A shallow, largely nonpolar surface poses a problem of fit: it offers few charges to steer a partner, so a binder must cover its exposed hydrophobic side chains without crowding the backbone between them. This site on the alpha subunit of bacterial sulfopyruvate decarboxylase centred on a helix displaying glycines, alanines and methionines, with a glutamate and a lysine at its margins. All structures and binding effects described here were inferred by computation, not measured.

Target sequence: MIDGDEFVQSLQAMGVNFFTGVPDSILGGIIAELMNRGLYIPAVREDEAVGMAAGAYMAGKMPAVLMQNSGLGTSLNTLISLNMIYRQPCILIVSWRGYGGKDAPEHLIMGQVLPQFLDTMTIPHRTLSEKTAKEDFAWVADVYHNRRIPVALLITKGVVKGLHP

Starting minibinder, 84 residues: GIDEYDDEMFRHVIDAFASFYYRNPGNKELEKILRYLLKSKRFRRVLKRFIRENGVDVEEDDDDDDELIEAMYRAARKRARRLV

Folding the sequences together gives this model.
């Protein structure tokens, strides 16, 4: 598993300097490390987080937004109608609830369709693998800088070390 | 730059900041971003519209950043109470 500290260092190394989002347990280790560093700006709603990231980008920041996959639905109008049209990149760190059909019932449908949902929004995406993590982060940075559109890094259960008591 | 954005994009950003202020007044990182955006005359105009829409008086020629930030915070609080 990738440590939360290691994950945050990888984002900072590519230039990410604004972090917001809505918590999810799969992202817990990342969020805990961001809070420990004083970097996490919590949002109540995912569309709020995307809006704050847009303001940060306008001010010269490189934003990342953390959310669970259902938060893409909450943010759909913003991502399609504003971020894509005005070429507002942001790095979406998306927990893949329902991956492999293993989750609470309310996550199973979105879990099955998540890649198709992102493809419909024309949002490039990659699922983080511990074995290829360096290449995965480099790809995210390339899309962010060279295509200047939202890009999603998908996090499945067990890839990033969780917040452990 | 910042001049490439229109009123609708700025309003989306203002709506998000207003929602956040309700819970986290005095966040220095977001205030720093807001002060950068206030360098835009268009952003100031859209912000004044948001402020008036939420029942807070602001003069059309008010260009004091501290007063606009205070008025935005008051407007954000009024909006948040209306949504409850």
């Amino acid at each position: 598993m990738i440590d939360g500290d290691e994950f945050v260092q990888s984002l900072q190394a590519m230039g990410v300097n604004f972090f917001t989002g809505v918590p999810d347990s799969i992202l817990g280790g990342i969020i805990a490390e961001l809070m420990n560093r004083g970097l996490y700006i919590p949002a109540v709603r995912e569309d709020e987080a995307v809006g704050m990231a847009a303001g940060a980008y306008m001010a010269g920041k490189m934003p990342a937004v953390l959310m669970q996959n259902s938060g893409l639905g909450t943010s759909l109008n913003t991502l399609i109608s504003l971020n894509m049209i005005y070429r507002q990149p942001c790095i979406l760190i998306v927990s893949w609830r329902g991956y492999g059909g293993k989750d609470a019932p309310e996550h199973l449908i979105m879990g099955q369709v998540l890649p198709q949902f992102l493809d419909t929004m024309t949002i490039p995406h990659r699922t983080l693998s511990e074995k290829t993590a360096k290449e995965d982060f480099a790809w995210v940075a390339d899309v962010y800088h060279n295509r200047r559109i939202p890009v999603a890094l998908l996090i499945t259960k067990g890839v990033v070390k969780g917040l452990h008591p | 730059g910042i001049d490439e954005y229109d009123d609708e994009m700025f309003r989306h950003v203002i709506d998000a900041f207003a929602s956040f202020y309700y819970r986290n007044p005095g966040n220095k990182e977001l205030e720093k971003i807001l002060r950068y955006l206030l360098k835009s005359k268009r952003f100031r105009r859209v912000l004044k519209r948001f402020i008036r829409e939420n029942g807070v008086d602001v003069e059309e020629d008010d260009d004091d950043d501290d007063e606009l930030i205070e008025a935005m915070y008051r407007a954000a609080r009024k909006r948040a109470r209306r949504l409850v």

The binder's first helix lay across the target's Gly51, Met52, Gly55 and Met58. Its second helix covered the target's Phe18, Ile41 and Ala59, while its N-terminal loop reached target Tyr86 and Gln88.

## Round 1: F20L

F20L replaced a first-helix phenylalanine resting against the target's Ile41, Pro42 and Met52. Predicted affinity barely moved, and the swap was not kept. Leucine retained target Met52 and shifted toward Ala43 and Glu48, while binder Asn24 gained a hydrogen bond to the target's Pro42 backbone. Gains and losses apparently balanced.

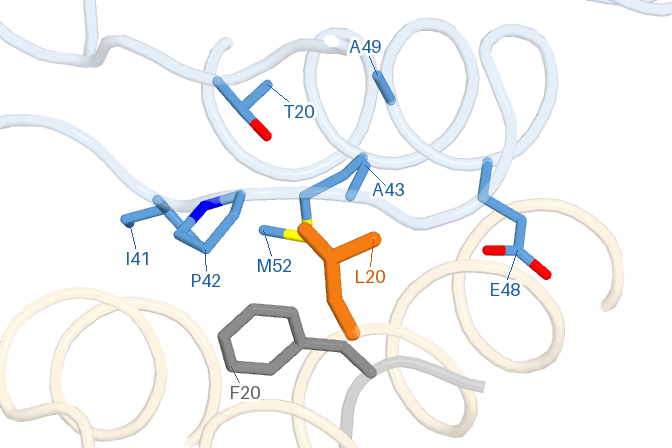
F20L, with the old side chain in gray, the new one in orange, and target residues including Ile41, Pro42, Glu48 and Met52 in blue. The close-ups each come from a single predicted structure, whose polar contacts are dashed; only those that persist from model to model count as bonds in the text.

## Round 2: A16T

A16T enlarged a first-helix alanine facing the target's Glu48 and Gly51. The swap was predicted to impair binding and was dropped. Threonine also reached target Met52, but binder Val13 lost touch with target Ala54. In these surroundings, a branched side chain may have disturbed how the helices met.

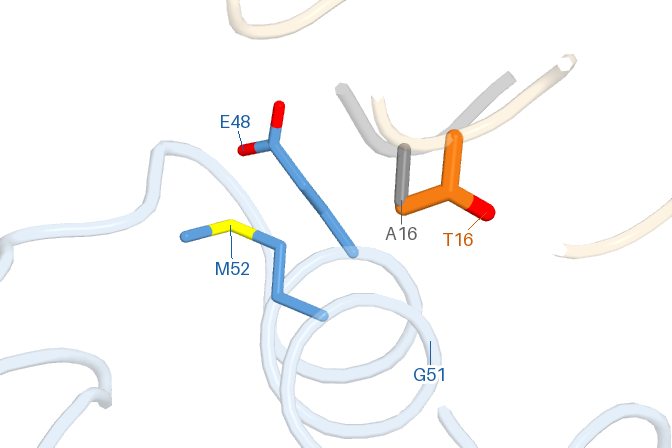
A16T beside the target's Glu48, Gly51 and Met52.

## Round 3: V13H/S19N/F20M

V13H/S19N/F20M altered the first helix, where Val13 touched target Ala54, Gly55 and Met58, Ser19 grazed target Glu48, and Phe20 covered the patch around target Ile41. Predicted affinity decreased, so the starting design stood. His13 formed hydrogen bonds to the target backbone at Gly51 and Gly55, Asn19 bonded to target Glu48, and Met20 kept target Ile41 and Met52. Burying a polar histidine may have cost more than its bonds repaid, though no swap was tested separately.

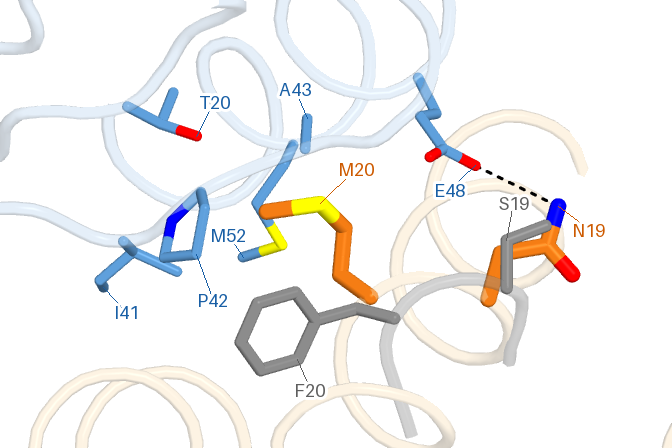
F20M and S19N near the target's Ile41, Ala43, Glu48 and Met52.

## Round 4: D6G

D6G removed a loop aspartate that leaned on the target's Tyr86 and hydrogen-bonded to it. Predicted affinity increased, making this the best design so far. Gly6 bonded to that tyrosine through its backbone, binder Glu8 also engaged it, and binder His12 gained a hydrogen bond to the target's Gly51 backbone. Removing the aspartate perhaps let the start of the helix settle more favorably.

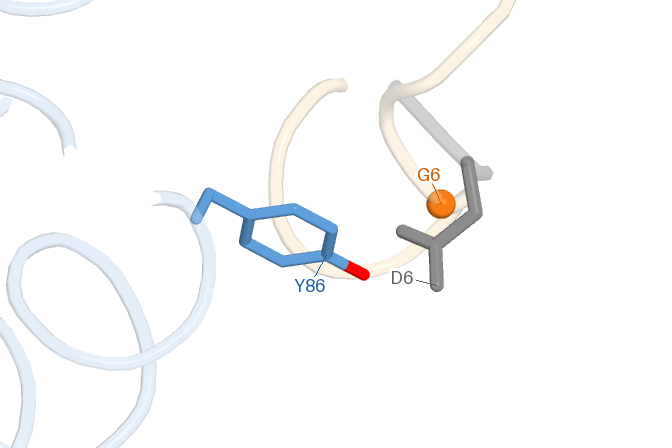
D6G next to the target's Tyr86.

## Round 5: M9I/A16V/F20A

M9I/A16V/F20A changed three first-helix residues: Met9, among target Met58, Leu82, Tyr86 and Gln88; Ala16, against target Glu48, Gly51 and Met52; and Phe20, on target Ile41, Pro42 and Met52. Predicted affinity held roughly level, and none was retained. Ile9 kept only target Leu82 and Tyr86, Val16 had the same neighbors as alanine, and Ala20 kept only target Met52. The contacts did not explain why these losses were tolerated.

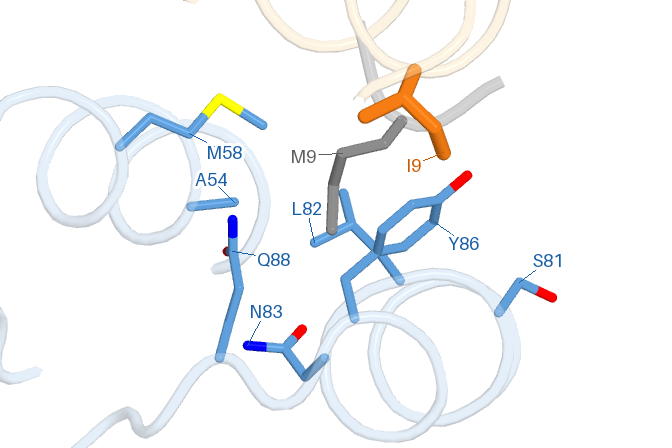
M9I among the target's Met58, Leu82, Tyr86 and Gln88.

## Round 6: Y36F

Y36F took the hydroxyl off a second-helix tyrosine lying over the target's Met58 and Ala59. With no appreciable change in predicted binding, tyrosine stayed. Phenylalanine touched the same pair, suggesting that the hydroxyl contributed little.

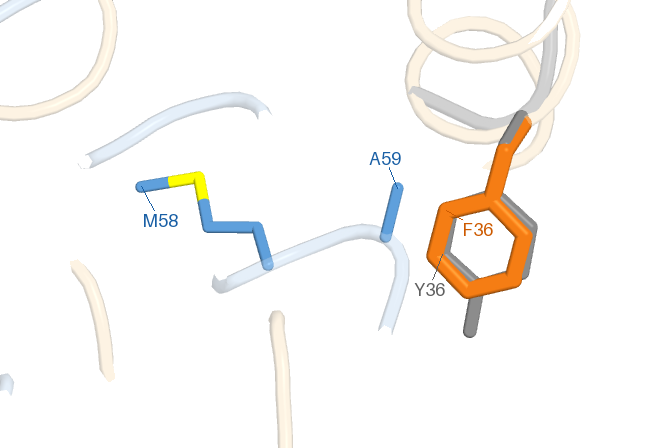
Y36F with the target's Met58 and Ala59.

## Round 7: E8I

E8I replaced a glutamate early in the first helix that contacted target Leu82 and hydrogen-bonded to target Tyr86. A decrease in predicted affinity ruled the swap out. Isoleucine merely brushed target Leu82, probably because its shorter, branched side chain lacked the necessary reach.

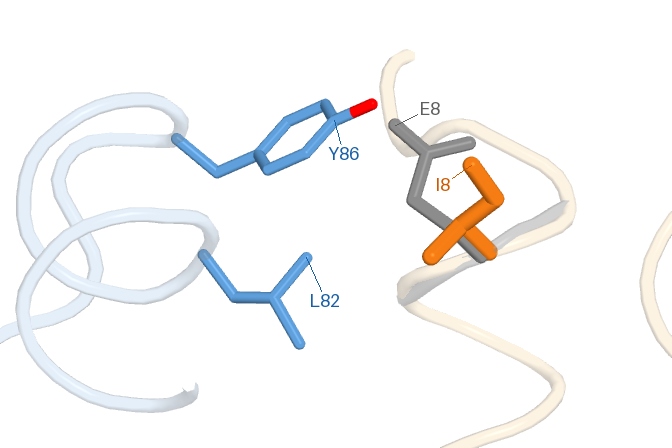
E8I near the target's Leu82 and Tyr86.

## Round 8: E4L/R23F/L37F

E4L/R23F/L37F spanned the loop and both interface helices. Binder Glu4 had grazed target Tyr86, Arg23 had touched target Val44 and formed a salt bridge with Glu48, and Leu37 had met target Met58. Predicted affinity decreased sharply, and the set was discarded. Leu4 found no stable partner, Phe23 kept target Val44 without the salt bridge, and Phe37 added target Gly55. Binder Tyr5 and Gly6 also lost contacts with target Tyr86, so the damage could have arisen at either end of the interface.

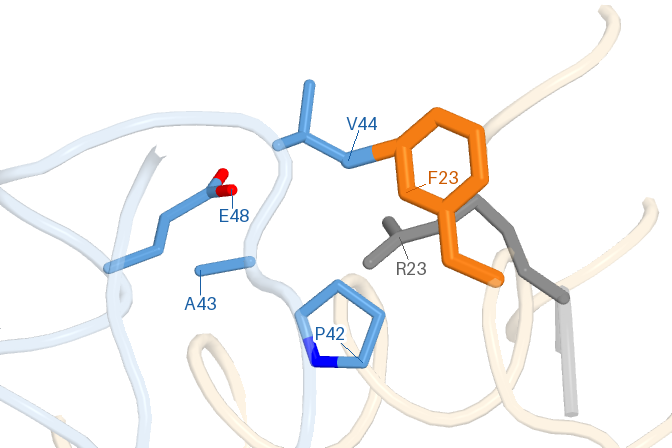
R23F beside the target's Pro42, Ala43, Val44 and Glu48.

## Round 9: L30R

L30R introduced a charge where a second-helix leucine lightly touched the target's Ile41 and Met52. This was predicted to impair binding, and leucine remained. Arginine made no lasting target contact, and binder Arg23 lost its salt bridge to target Glu48. The nonpolar neighborhood probably offered a charged group little compensation for lost water.

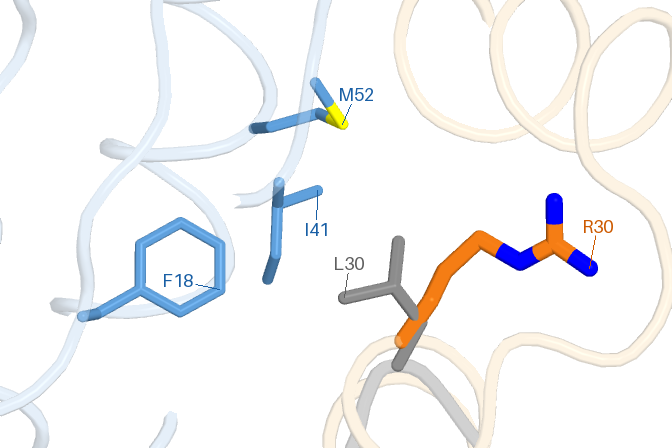
L30R near the target's Phe18, Ile41 and Met52.

## Round 10: Y36M

Y36M exchanged the ring over the target's Met58 and Ala59 for a flexible chain. Predicted affinity was essentially unchanged, so the best design so far stood. Methionine touched only target Ala59, implying that this position's contact with Met58 was dispensable.

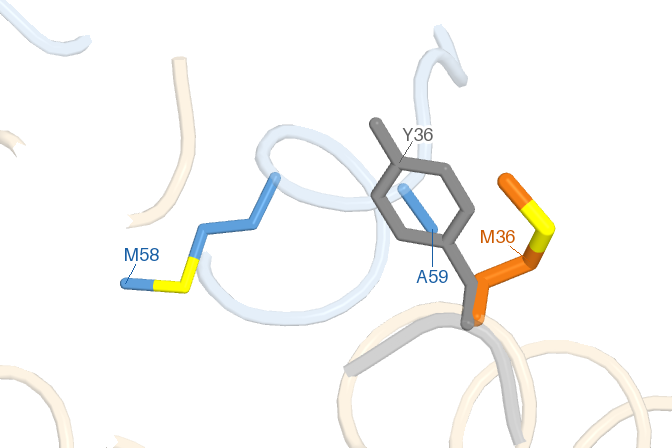
Y36M with the target's Met58 and Ala59.

## Round 11: G6P/A16S/K28E

G6P/A16S/K28E replaced the glycine bonded to target Tyr86, the alanine against target Glu48, Gly51 and Met52, and a second-helix lysine with no regular target partner. The combination was predicted to improve binding, and all three swaps were carried forward. Pro6 rested on target Tyr86, which binder Glu8 released; Ser16 touched target Glu48 and Gly51; and Glu28 stayed off the target. Proline may have stiffened the loop usefully, but the gain could not be assigned to one swap.

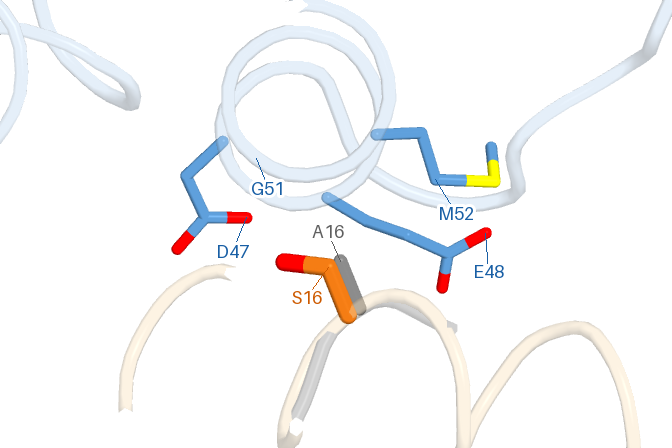
A16S beside the target's Asp47, Glu48, Gly51 and Met52.

## Round 12: F20Y/R23S/Y36R

F20Y/R23S/Y36R changed the ring on target Ile41, Pro42 and Met52, the arginine paired with target Glu48, and the tyrosine over target Met58 and Ala59. Predicted affinity decreased, and the swaps were set aside. Tyr20 preserved the ring's contacts and Arg36 bonded to the target's Ala59 backbone, but Ser23 only skimmed target Val44. Reduced packing and charge pairing at position 23 may have contributed.

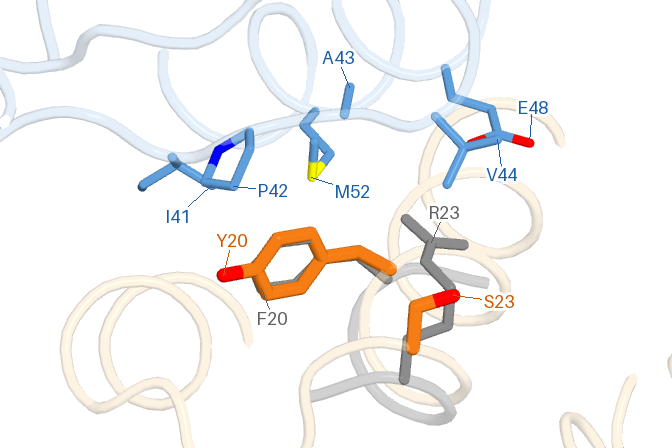
F20Y and R23S near the target's Ile41, Pro42, Val44, Glu48 and Met52.

## Round 13: E8Y/F20L/R23I

E8Y/F20L/R23I replaced Glu8 on target Leu82, Phe20 on the target's Ile41 patch, and Arg23 on target Val44 and Glu48. Predicted binding remained about the same, and the set was not adopted. Tyr8 kept target Leu82, Leu20 met target Ala43, Glu48 and Met52, and Ile23 lay against target Ala43 and Val44. The salt bridge thus appeared replaceable, perhaps offset by this packing and by a bond from binder Asn24 to the target's Pro42 backbone.

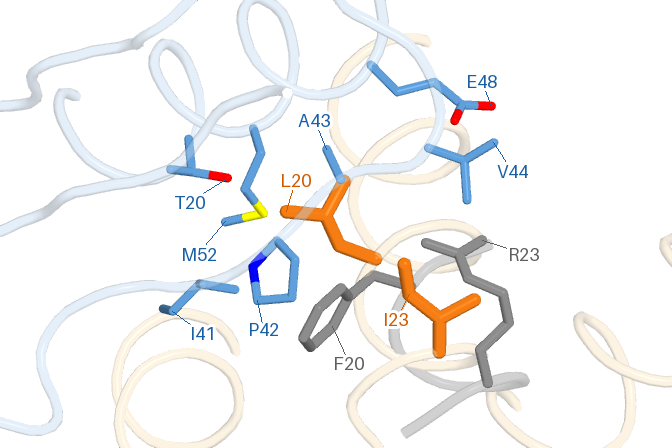
F20L and R23I near the target's Pro42, Ala43, Val44, Glu48 and Met52.

## Round 14: F20G

F20G removed the entire side chain covering the target's Ile41, Pro42 and Met52. Predicted affinity increased, and glycine entered the best design so far. Its backbone hydrogen-bonded to target Glu48, binder Ser19 settled against that glutamate, binder Ser16 reached target Met52, and binder Asn24 bonded to the target's Pro42 backbone. Losing the ring plausibly let the helix end approach more closely. The Asn24 bond alone seemed insufficient, since leucine had also allowed it without a predicted gain.

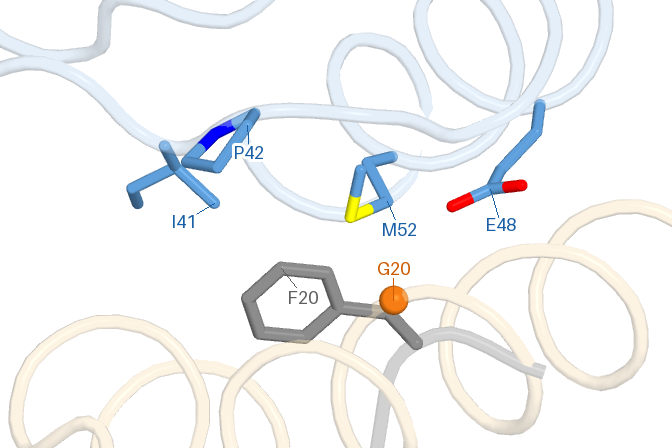
F20G with the target's Ile41, Pro42, Glu48 and Met52.

## Round 15: S16Y/F17Y/L30Q

S16Y/F17Y/L30Q changed three binder residues surrounding target Met52. Ser16 also touched target Glu48 and Gly51, Phe17 target Gly55, and Leu30 target Phe18 and Ile41. The trio was predicted to impair binding severely and was rejected. Tyr16 hydrogen-bonded to target Thr78 and Tyr17 to the target backbone, but Gln30 kept only target Ile41, and binder His12 and Val13 lost contacts. Added bulk and polarity probably disrupted the close nonpolar fit.

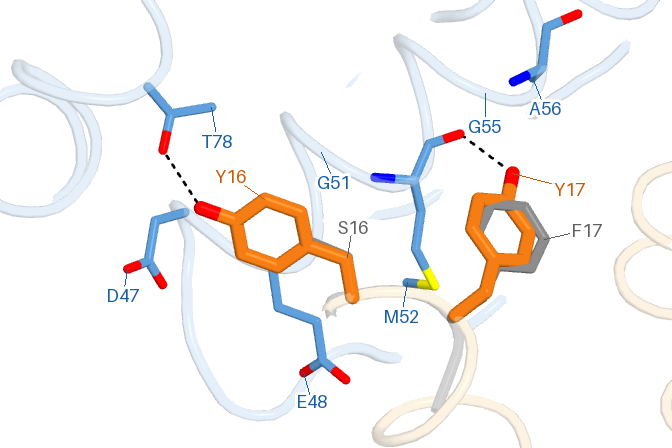
S16Y and F17Y among the target's Glu48, Gly51, Met52, Gly55, Ala56 and Thr78.

## Round 16: V13L/R23F/Y36V

V13L/R23F/Y36V altered the valine on target Ala54, Gly55 and Met58, the arginine on target Val44, and the tyrosine on target Met58 and Ala59. A large decrease in predicted affinity followed, and nothing was kept. Phe23 had no consistent partner, while Leu13, Val36 and binder Ile2 all lost target Met58. Uncovering that methionine from several sides was one plausible cause.

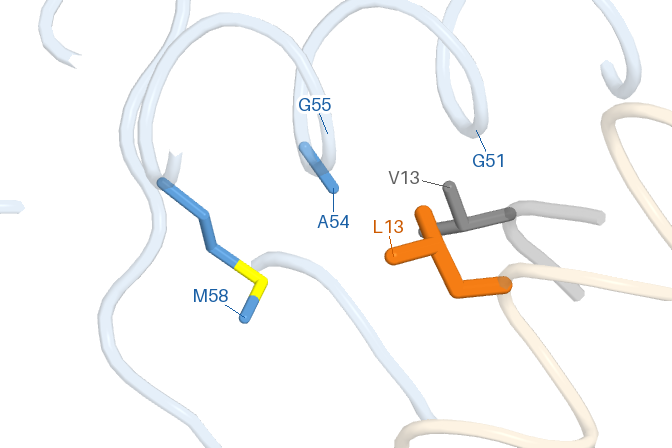
V13L beside the target's Gly51, Ala54, Gly55 and Met58.

## Round 17: Y5F/P6W/I33V

Y5F/P6W/I33V changed loop residues Tyr5, on target Met58, Tyr86 and Gln88, and Pro6, on target Tyr86, along with second-helix Ile33, on target Phe18, Ala56 and Ala59. Predicted affinity decreased steeply, leaving the best design so far in place. Val33 kept the same partners, but Phe5 held only target Tyr86, which Trp6 scarcely reached. Binder Ile2 and Met9 also lost contacts, pointing tentatively to a displaced loop.

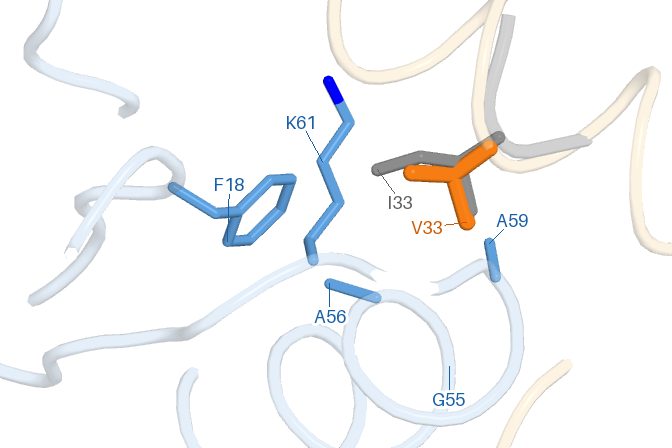
I33V near the target's Phe18, Ala56 and Ala59.

## Round 18: Y5V/S16L/G20I

Y5V/S16L/G20I shortened the tyrosine on target Met58, Tyr86 and Gln88, and enlarged both the serine on target Glu48, Gly51 and Met52 and the glycine bonded to target Glu48. These swaps were predicted to impair binding greatly and were dropped. Val5 lost target Tyr86, Leu16 lost target Met52, and Ile20 traded the backbone bond for contact with target Ile41 and Met52. Binder Met9 and His12 also shed contacts, as might happen if the larger side chains lifted the helix.

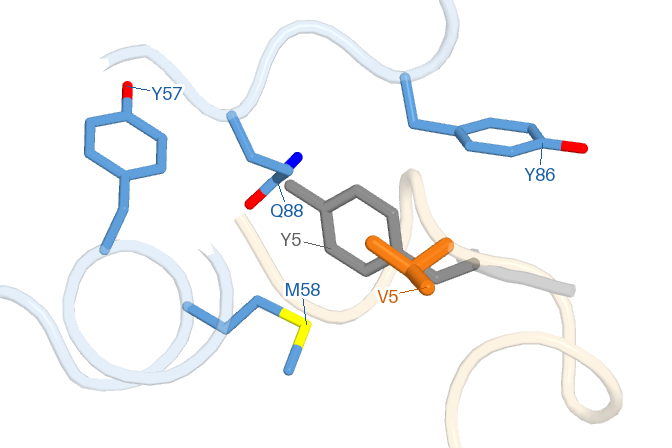
Y5V among the target's Tyr57, Met58, Tyr86 and Gln88.

## The resulting design

The best design overall came from round 14. It differed from the start by D6P/A16S/F20G/K28E, with a large increase in predicted affinity and a confidently modelled interface.

Final sequence: GIDEYPDEMFRHVIDSFASGYYRNPGNEELEKILRYLLKSKRFRRVLKRFIRENGVDVEEDDDDDDELIEAMYRAARKRARRLV

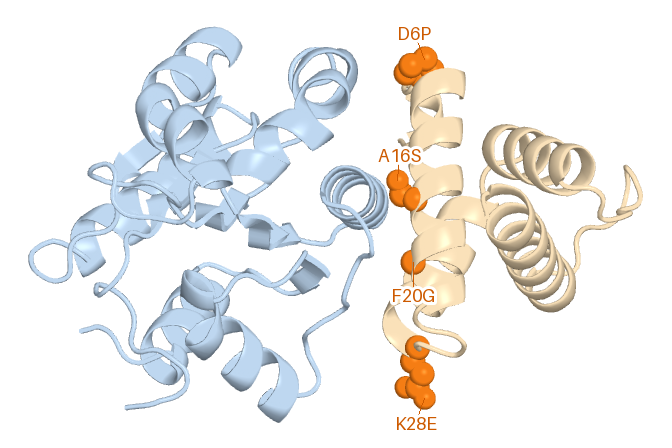
The whole final complex, with the target in pale blue, the binder in pale orange, and side chains that differ from the start as orange spheres.

## What the target asked of a binder

The predictions favored broad nonpolar cover. Binder Tyr5, Met9, Phe10, Val13 and Leu37 surrounded target Met58, binder Phe17 and Leu30 covered target Met52, and binder Ile33 met target Phe18, Ala56 and Ala59. Toward target Glu48, they favored small residues: glycine at binder position 20, supported by a single swap, and serine or alanine at 16. Beside target Tyr86, glycine outperformed aspartate at binder position 6, and proline belonged to a further improvement. Position 36 tolerated phenylalanine or methionine in place of tyrosine.

Single swaps argued against arginine at binder position 30, isoleucine at 8 and threonine at 16. Combined swaps warned, less specifically, against enlarging Val13, placing leucine or tyrosine at 16, putting phenylalanine at 23, or replacing Tyr5. New side-chain hydrogen bonds were no guarantee of higher predicted affinity; the models favored an intact hydrophobic cover with little bulk where the first helix passed the target's Glu48 and Gly51.